Scientist: This site mixes aromatic and aliphatic side chains with polar and charged groups, so a binder has to repay the cost of displacing water from whatever it covers. The target is a Rad52/22 family double-strand break repair protein: MRELRADEIEVRVAQCSQKGVSLLLYKDSRCDMRILDETFGVMGWRNSYQAINGELFCTIEIWDEQKHQWIAKQSNGTPSNMEAEKGRASDAFKRAGFMLGIGRELYTAPFIWVPADKCNIKQGKNGRFQCYDNFLCEKVRIERGQITGLSIYNDTKGCRAFVFATDK

The starting minibinder has 83 residues: GKMTKKEFIEKLAKRAKEVLEEYGFEVKSVTIEKDGVKIIIPREKSEEFFKNLMKALIEIMSQEDLDSIKVYYKEDDAEIIVR

This is the structural model for those sequences.
């Protein structure tokens, strides 16, 4: 299955301090469907959901032409809180996609730190620092399943916020 | 302050090791370098490993006046460079 494109990678603020922000990379659940369609055809895969002991599971099945049968991969989606229930199905599907190998390169990302001069940091009502800037994955390079290059743009401030490349 | 560069780096090494251990990582080695600390931990290719590592590095970055934290993934280990 193919690797993620830059436009299939979402960038979110993980923590904000006076000094800067840390960012994390996520995949969109729509990229999983796109990659499954491309790899197996729209009729070559299917998914289903099942509640087991109050936990939502997603099973993705792939049609194996040689064996004339569906081959199943199941992921345990365990939501962390009640506010995440709306996203439980999407999270379970994304996790099942990771079990199939979709987007595993995201777990090879570097530590992404953006200093304060490259983002808009404001102190909120509770005294904590917050950044609401829109960060985009501008470019990604993946070699042998590992992120070897990454460029993140701050669309709100209009500057390149983070650049990473391995020396080879 | 009165803290030397060497004393700062030694304190940083101790603190970074403590944070990593609090998040459940086995610290294989800690090496003092010219301007920072190199830490080796075993690598796992999993979502849980990655998320816990990022949380630990965020905590380290938030507690000290650091220039950078870099992670290099090797086959069996992750190398963490803290400056």
């Amino acid at each position: 299955m193919r690797e993620l494109r830059a436009d299939e990678i979402e960038v979110r603020v993980a923590q904000c301090s006076q000094k800067g922000v840390s960012l994390l990379l996520y995949k969109d659940s729509r990229c999983d469907m796109r990659i499954l369609d491309e790899t197996f055809g729209v009729m070559g895969w299917r998914n289903s959901y099942q509640a087991i002991n109050g936990e939502l599971f997603c099973t993705i099945e792939i049609w194996d032409e040689q064996k004339h049968q569906w081959i199943a991969k199941q992921s345990n989606g365990t939501p962390s809180n009640m506010e995440a229930e709306k996203g439980r199905a999407s999270d379970a599907f994304k996790r099942a996609g990771f079990m199939l190998g979709i987007g595993r390169e995201l777990y090879t990302a570097p530590f992404i730190w953006v200093p304060a001069d490259k983002c808009n940091i404001k102190q909120g009502k509770n005294g904590r620092f917050q950044c609401y800037d829109n960060f985009l994955c501008e470019k990604v390079r993946i070699e042998r399943g590992q992120i070897t290059g990454l460029s993140i743009y701050n669309d709100t401030k209009g500057c390149r916020a983070f650049v990473f490349a391995t020396d080879k | 302050g009165k803290m030397t560069k060497k004393e700062f780096i030694e304190k940083l090494a101790k603190r970074a090791k403590e944070v990593l251990e609090e998040y459940g990582f086995e610290v294989k080695s800690v090496t003092i370098e010219k301007d920072g600390v190199k830490i080796i931990i075993p690598r796992e290719k999993s979502e849980e490993f990655f998320k816990n590592l990022m949380k630990a590095l965020i905590e380290i970055m938030s507690q000290e006046d650091l220039d950078s934290i870099k992670v290099y993934y090797k086959e069996d280990d992750a190398e963490i460079i803290v400056r």

Colleague: The structures and binding effects we discuss are all computed, and none is an experimental finding.

Scientist: Binder I58, on helix 2, rests against target Q15, S22 and F111. Is I58->E neutral for binding?

Colleague: No, it's predicted to be highly detrimental. The mutant has no reliable placement, perhaps because burying a carboxylate beside F111 is costly.

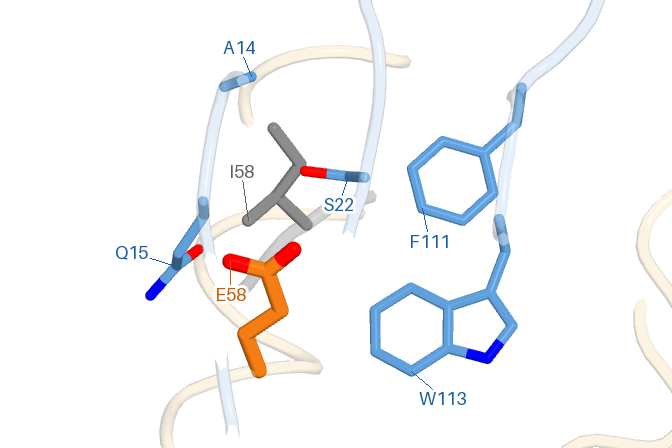
I58->E overlaid on the parent's pose near target Q15, S22 and F111, with the old side chain gray, the new one orange and target residues blue. In every panel, a dashed line is a polar contact in that particular model; a bond that most other predictions lack is treated as absent in the text.

Scientist: Binder K11, on helix 1, has no stable contact, while M54, on helix 2, meets target L24 and F111. How does K11->Y/M54->Q alter recognition?

Colleague: Predicted recognition improves, making this the parent, our running best. Y11 finds no steady partner and Q54 keeps L24. Binder F50 gains target L24, and binder Y72 gains target T166. Neither swap can be credited alone.

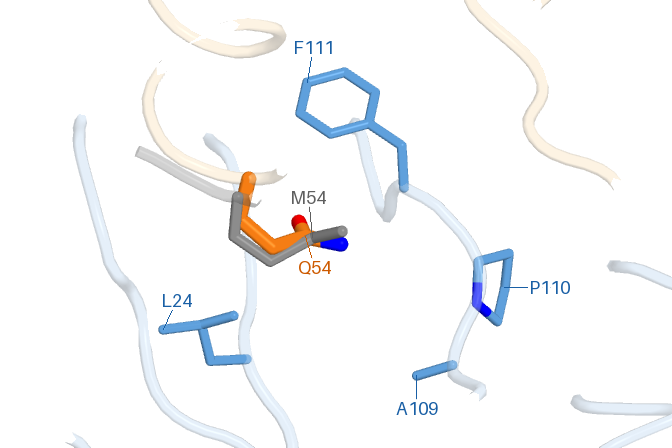
M54->Q beside target L24, A109, P110 and F111.

Scientist: Binder loop residue L66 only grazes target K19. Would you expect L66->Y to loosen the hold?

Colleague: Yes, the modelled hold loosens. Y66 makes no lasting contact, although binder E47 gains a salt bridge to target R95. The contacts don't explain the loss.

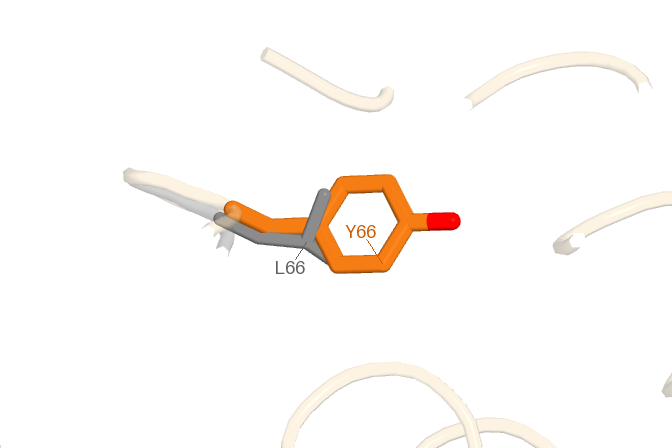
L66->Y, with no target residue near enough to draw.

Scientist: Binder E47, on helix 2, touches target M82 and Y107, hydrogen bonding to the latter. Would E47->D likely compromise the hold?

Colleague: Yes, that's the prediction. D47 still touches Y107 but loses the hydrogen bond and M82, possibly because aspartate has less reach.

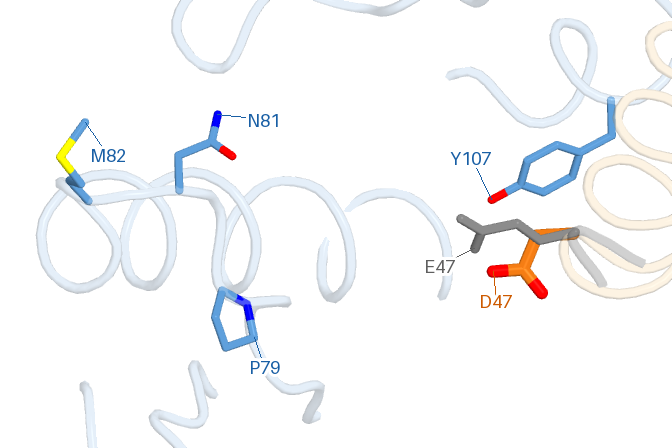
E47->D near target M82 and Y107.

Scientist: Is E47->F, replacing that same glutamate, a neutral change?

Colleague: Yes, roughly neutral in the prediction. F47 also keeps Y107 while losing the hydrogen bond and M82. That suggests enough side chain to lie against Y107 matters more than charge.

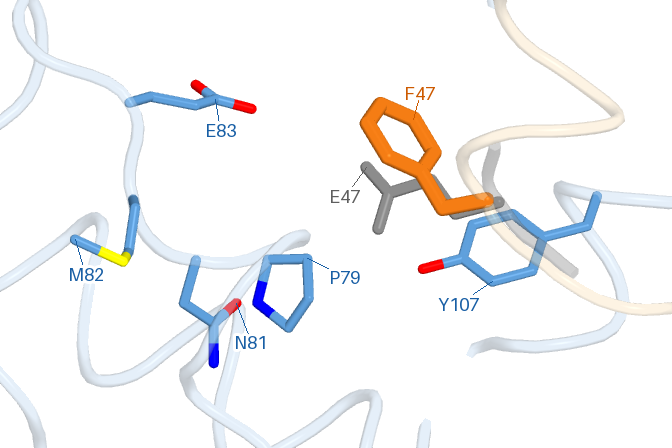
E47->F near target M82, E83 and Y107.

Scientist: Binder S46, in a loop, just brushes target Y107. How does S46->W alter recognition?

Colleague: Predicted recognition is about unchanged, so the parent stays. W46 hardly reaches Y107 either, so its ring probably adds little buried surface. A salt bridge from binder E47 to target R95 appears without evident benefit.

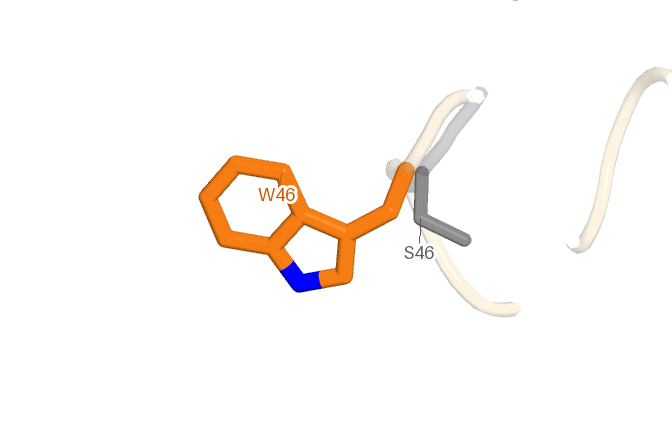
S46->W, with no target residue within drawing range.

Scientist: Binder V71, on strand 3, lightly touches target F111 and F164. Would you expect V71->Q to loosen the hold?

Colleague: Yes, the predicted hold loosens greatly, and no convincing complex emerges. Such light contacts don't explain that. Valine favors strands and may support the binder's own fold.

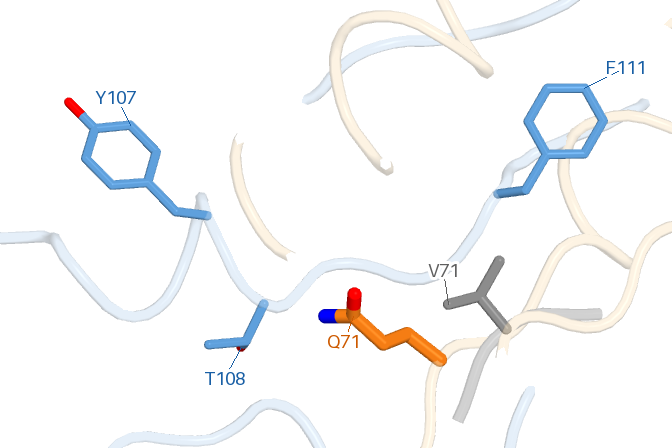
V71->Q overlaid on the parent's pose near target Y107, T108 and F111.

Scientist: Back to binder I58, against target Q15, S22 and F111. Would I58->Q compromise the hold?

Colleague: Yes, severely, by the prediction. Q58 keeps those neighbors and adds target W113, while binder Y72 loses target T166. Even an uncharged amide seems a poor substitute for nonpolar surface here.

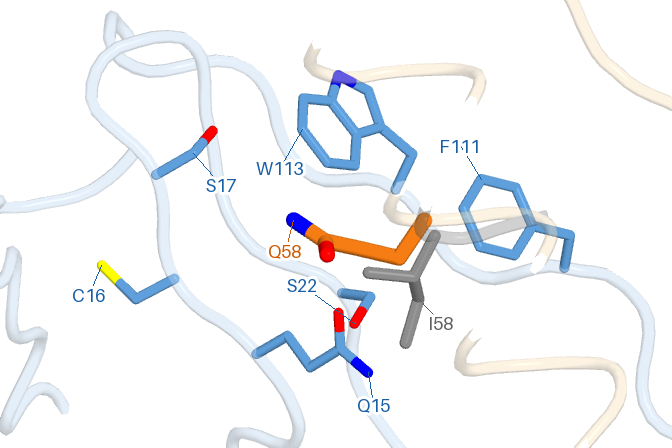
I58->Q among target Q15, S22, F111 and W113.

Scientist: Binder F50, on helix 2, lies against target L24, Y107 and A109. Is F50->V neutral?

Colleague: No, computed binding is far worse, with no dependable docking position. Valine is hydrophobic too, but probably too small to span that patch.

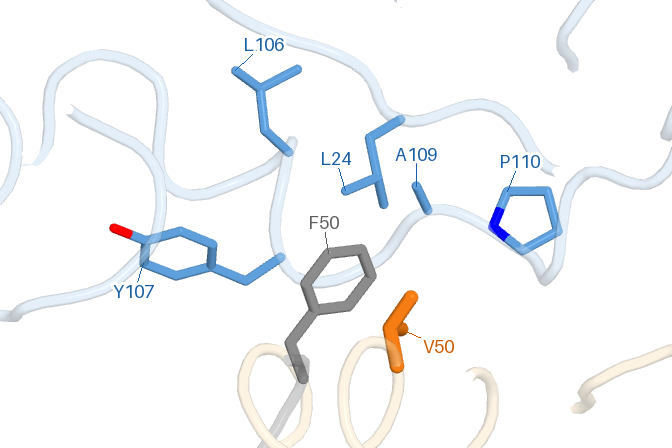
F50->V overlaid on the parent's pose near target L24, Y107 and A109.

Scientist: Binder K51, also on helix 2, contacts target M82. How does K51->L alter recognition?

Colleague: Predicted recognition improves, and this mutant becomes the parent. L51 only skims target L24, and binder E47 loses its hydrogen bond to target Y107. The lysine sits near target R95 in the starting design, so the gain may come from removing repulsion between positive charges.

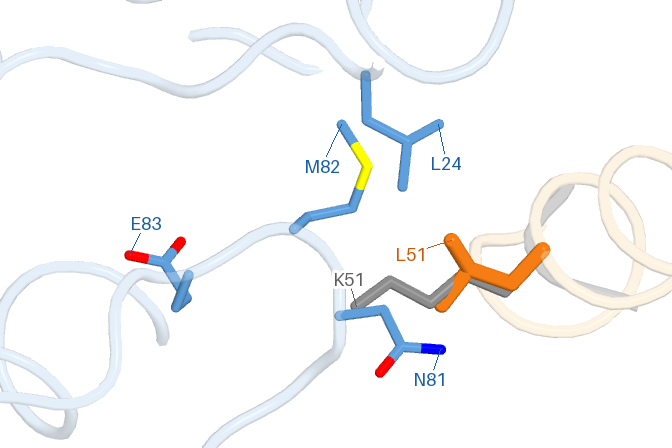
K51->L near target L24, N81, M82 and E83.

Scientist: In this parent, binder Q54 touches both L24 and F111 of the target. Would you expect Q54->N to loosen the hold?

Colleague: Yes, it's predicted to loosen. N54 keeps L24 but loses F111. Asparagine carries the same amide on a shorter stem, apparently too short to bridge them.

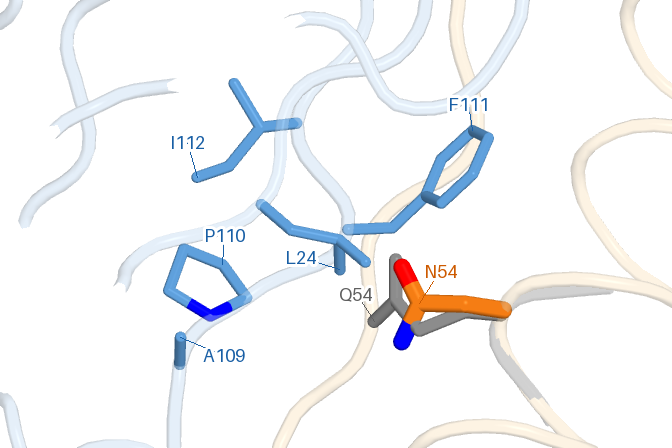
Q54->N beside target L24 and F111.

Scientist: On binder helix 2, K55 has no consistent partner and L57 leans on target F111. Would K55->Y/L57->W likely compromise the hold?

Colleague: Yes, the predicted loss is large, and the mutant can't be placed with confidence. Tryptophan may crowd F111, but the two swaps aren't separated.

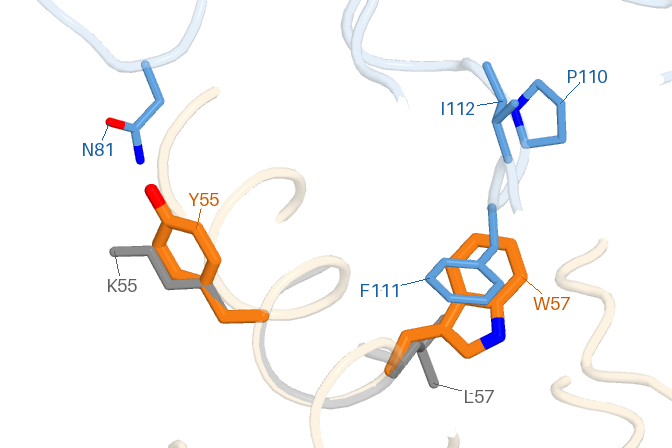
K55->Y/L57->W overlaid on the parent's pose near target N81, P110, F111 and I112.

Scientist: Binder F50 covers target L24, Y107 and A109, while binder L51 grazes L24. Is F50->D/L51->F neutral?

Colleague: No, it's computed to be very detrimental, leaving no trustworthy arrangement. Trading the ring at 50 for a charge is a plausible cause, given the valine result, though F51 may contribute.

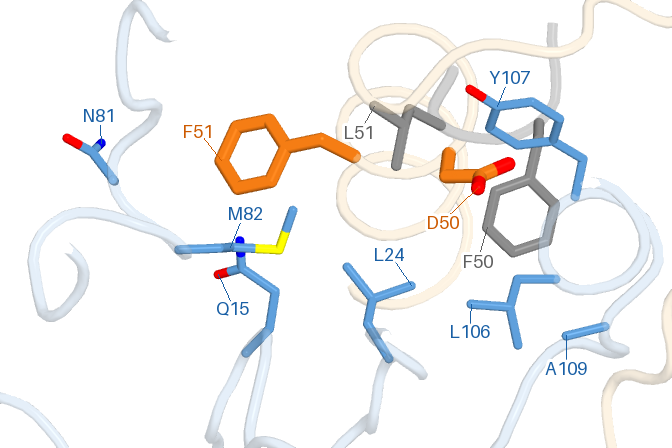
F50->D/L51->F with target L24, M82, Y107 and A109.

Scientist: How does L57->F, at the binder leucine resting on target F111, alter recognition?

Colleague: Modelled recognition is essentially unchanged, so leucine stays. F57 still meets F111, and binder V71 picks up target P110. Either nonpolar side chain seems adequate.

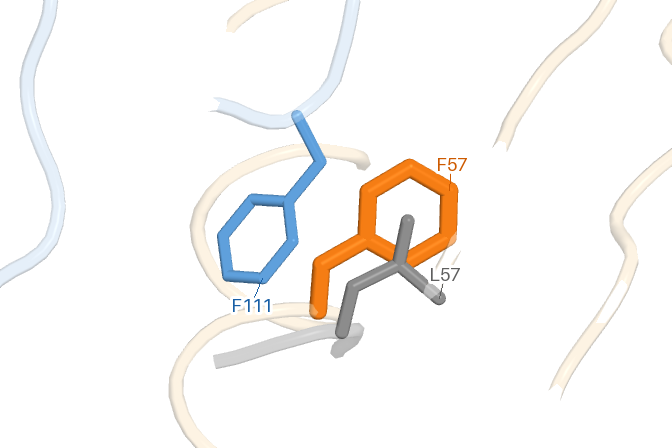
L57->F beside target F111.

Scientist: Binder I58 still sits against target Q15, S22 and F111. Would you expect I58->F to loosen the hold?

Colleague: No, it tightens the predicted hold, and this becomes the parent. F58 keeps those partners and adds target C16, S17, V21 and W113, while binder S62 also reaches W113. The broad nonpolar ring probably covers these strands more fully, without the cost of burying an amide or a charge.

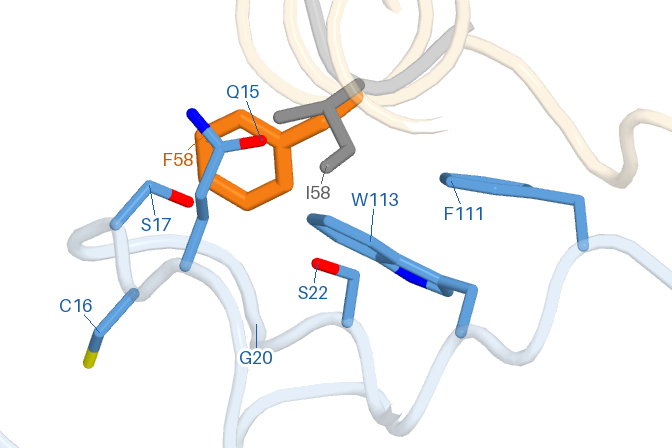
I58->F among target Q15, C16, S17, S22, F111 and W113.

Scientist: With binder F58 spread across those strands, would F58->Y compromise the hold?

Colleague: Unlikely; the predicted hold stays about the same, and phenylalanine is kept. Y58 hydrogen bonds to the backbone of target C16 and S17 but loses V21 and S22. The new bonds may merely offset the lost packing and the cost of stripping water from the hydroxyl.

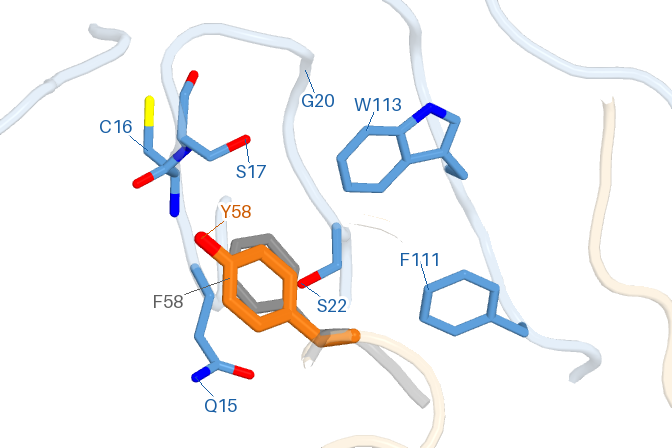
F58->Y among target Q15, C16, S17, F111 and W113.

Scientist: Which design ranks best overall?

Colleague: The one carrying K11->Y/K51->L/M54->Q/I58->F, predicted to bind far better than the start: GKMTKKEFIEYLAKRAKEVLEEYGFEVKSVTIEKDGVKIIIPREKSEEFFLNLQKALFEIMSQEDLDSIKVYYKEDDAEIIVR

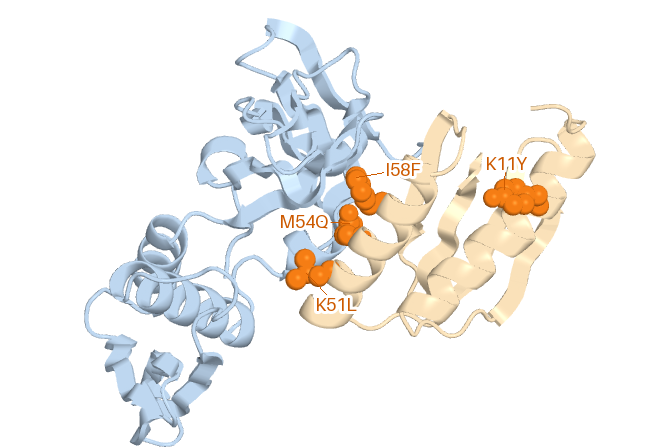
The final complex, with the target pale blue, the binder pale orange and side chains that differ from the start as orange spheres.

Scientist: So what does this target want from a binder?

Colleague: The predictions favor a largely nonpolar face on helix 2. They favor phenylalanine at binder position 50, across target L24, Y107 and A109, and phenylalanine or tyrosine at 58, against the strands bearing target Q15 and W113. Position 54 does better with glutamine than asparagine, 57 accepts leucine or phenylalanine, and 51 prefers leucine to lysine. At 47, glutamate or phenylalanine serves against target Y107.

In the final model, binder M61 and I69 also surround target F111, and binder E47 forms a salt bridge with target R95. Binder E64 and Y73 add backbone hydrogen bonds to target K19 and Q146, respectively.

The predictions argue against glutamate or glutamine at 58, shorter side chains at 47, 50 or 54, and the pair K55->Y/L57->W. They also favor keeping binder L66 and V71, since a residue that scarcely touches the target isn't necessarily free to change.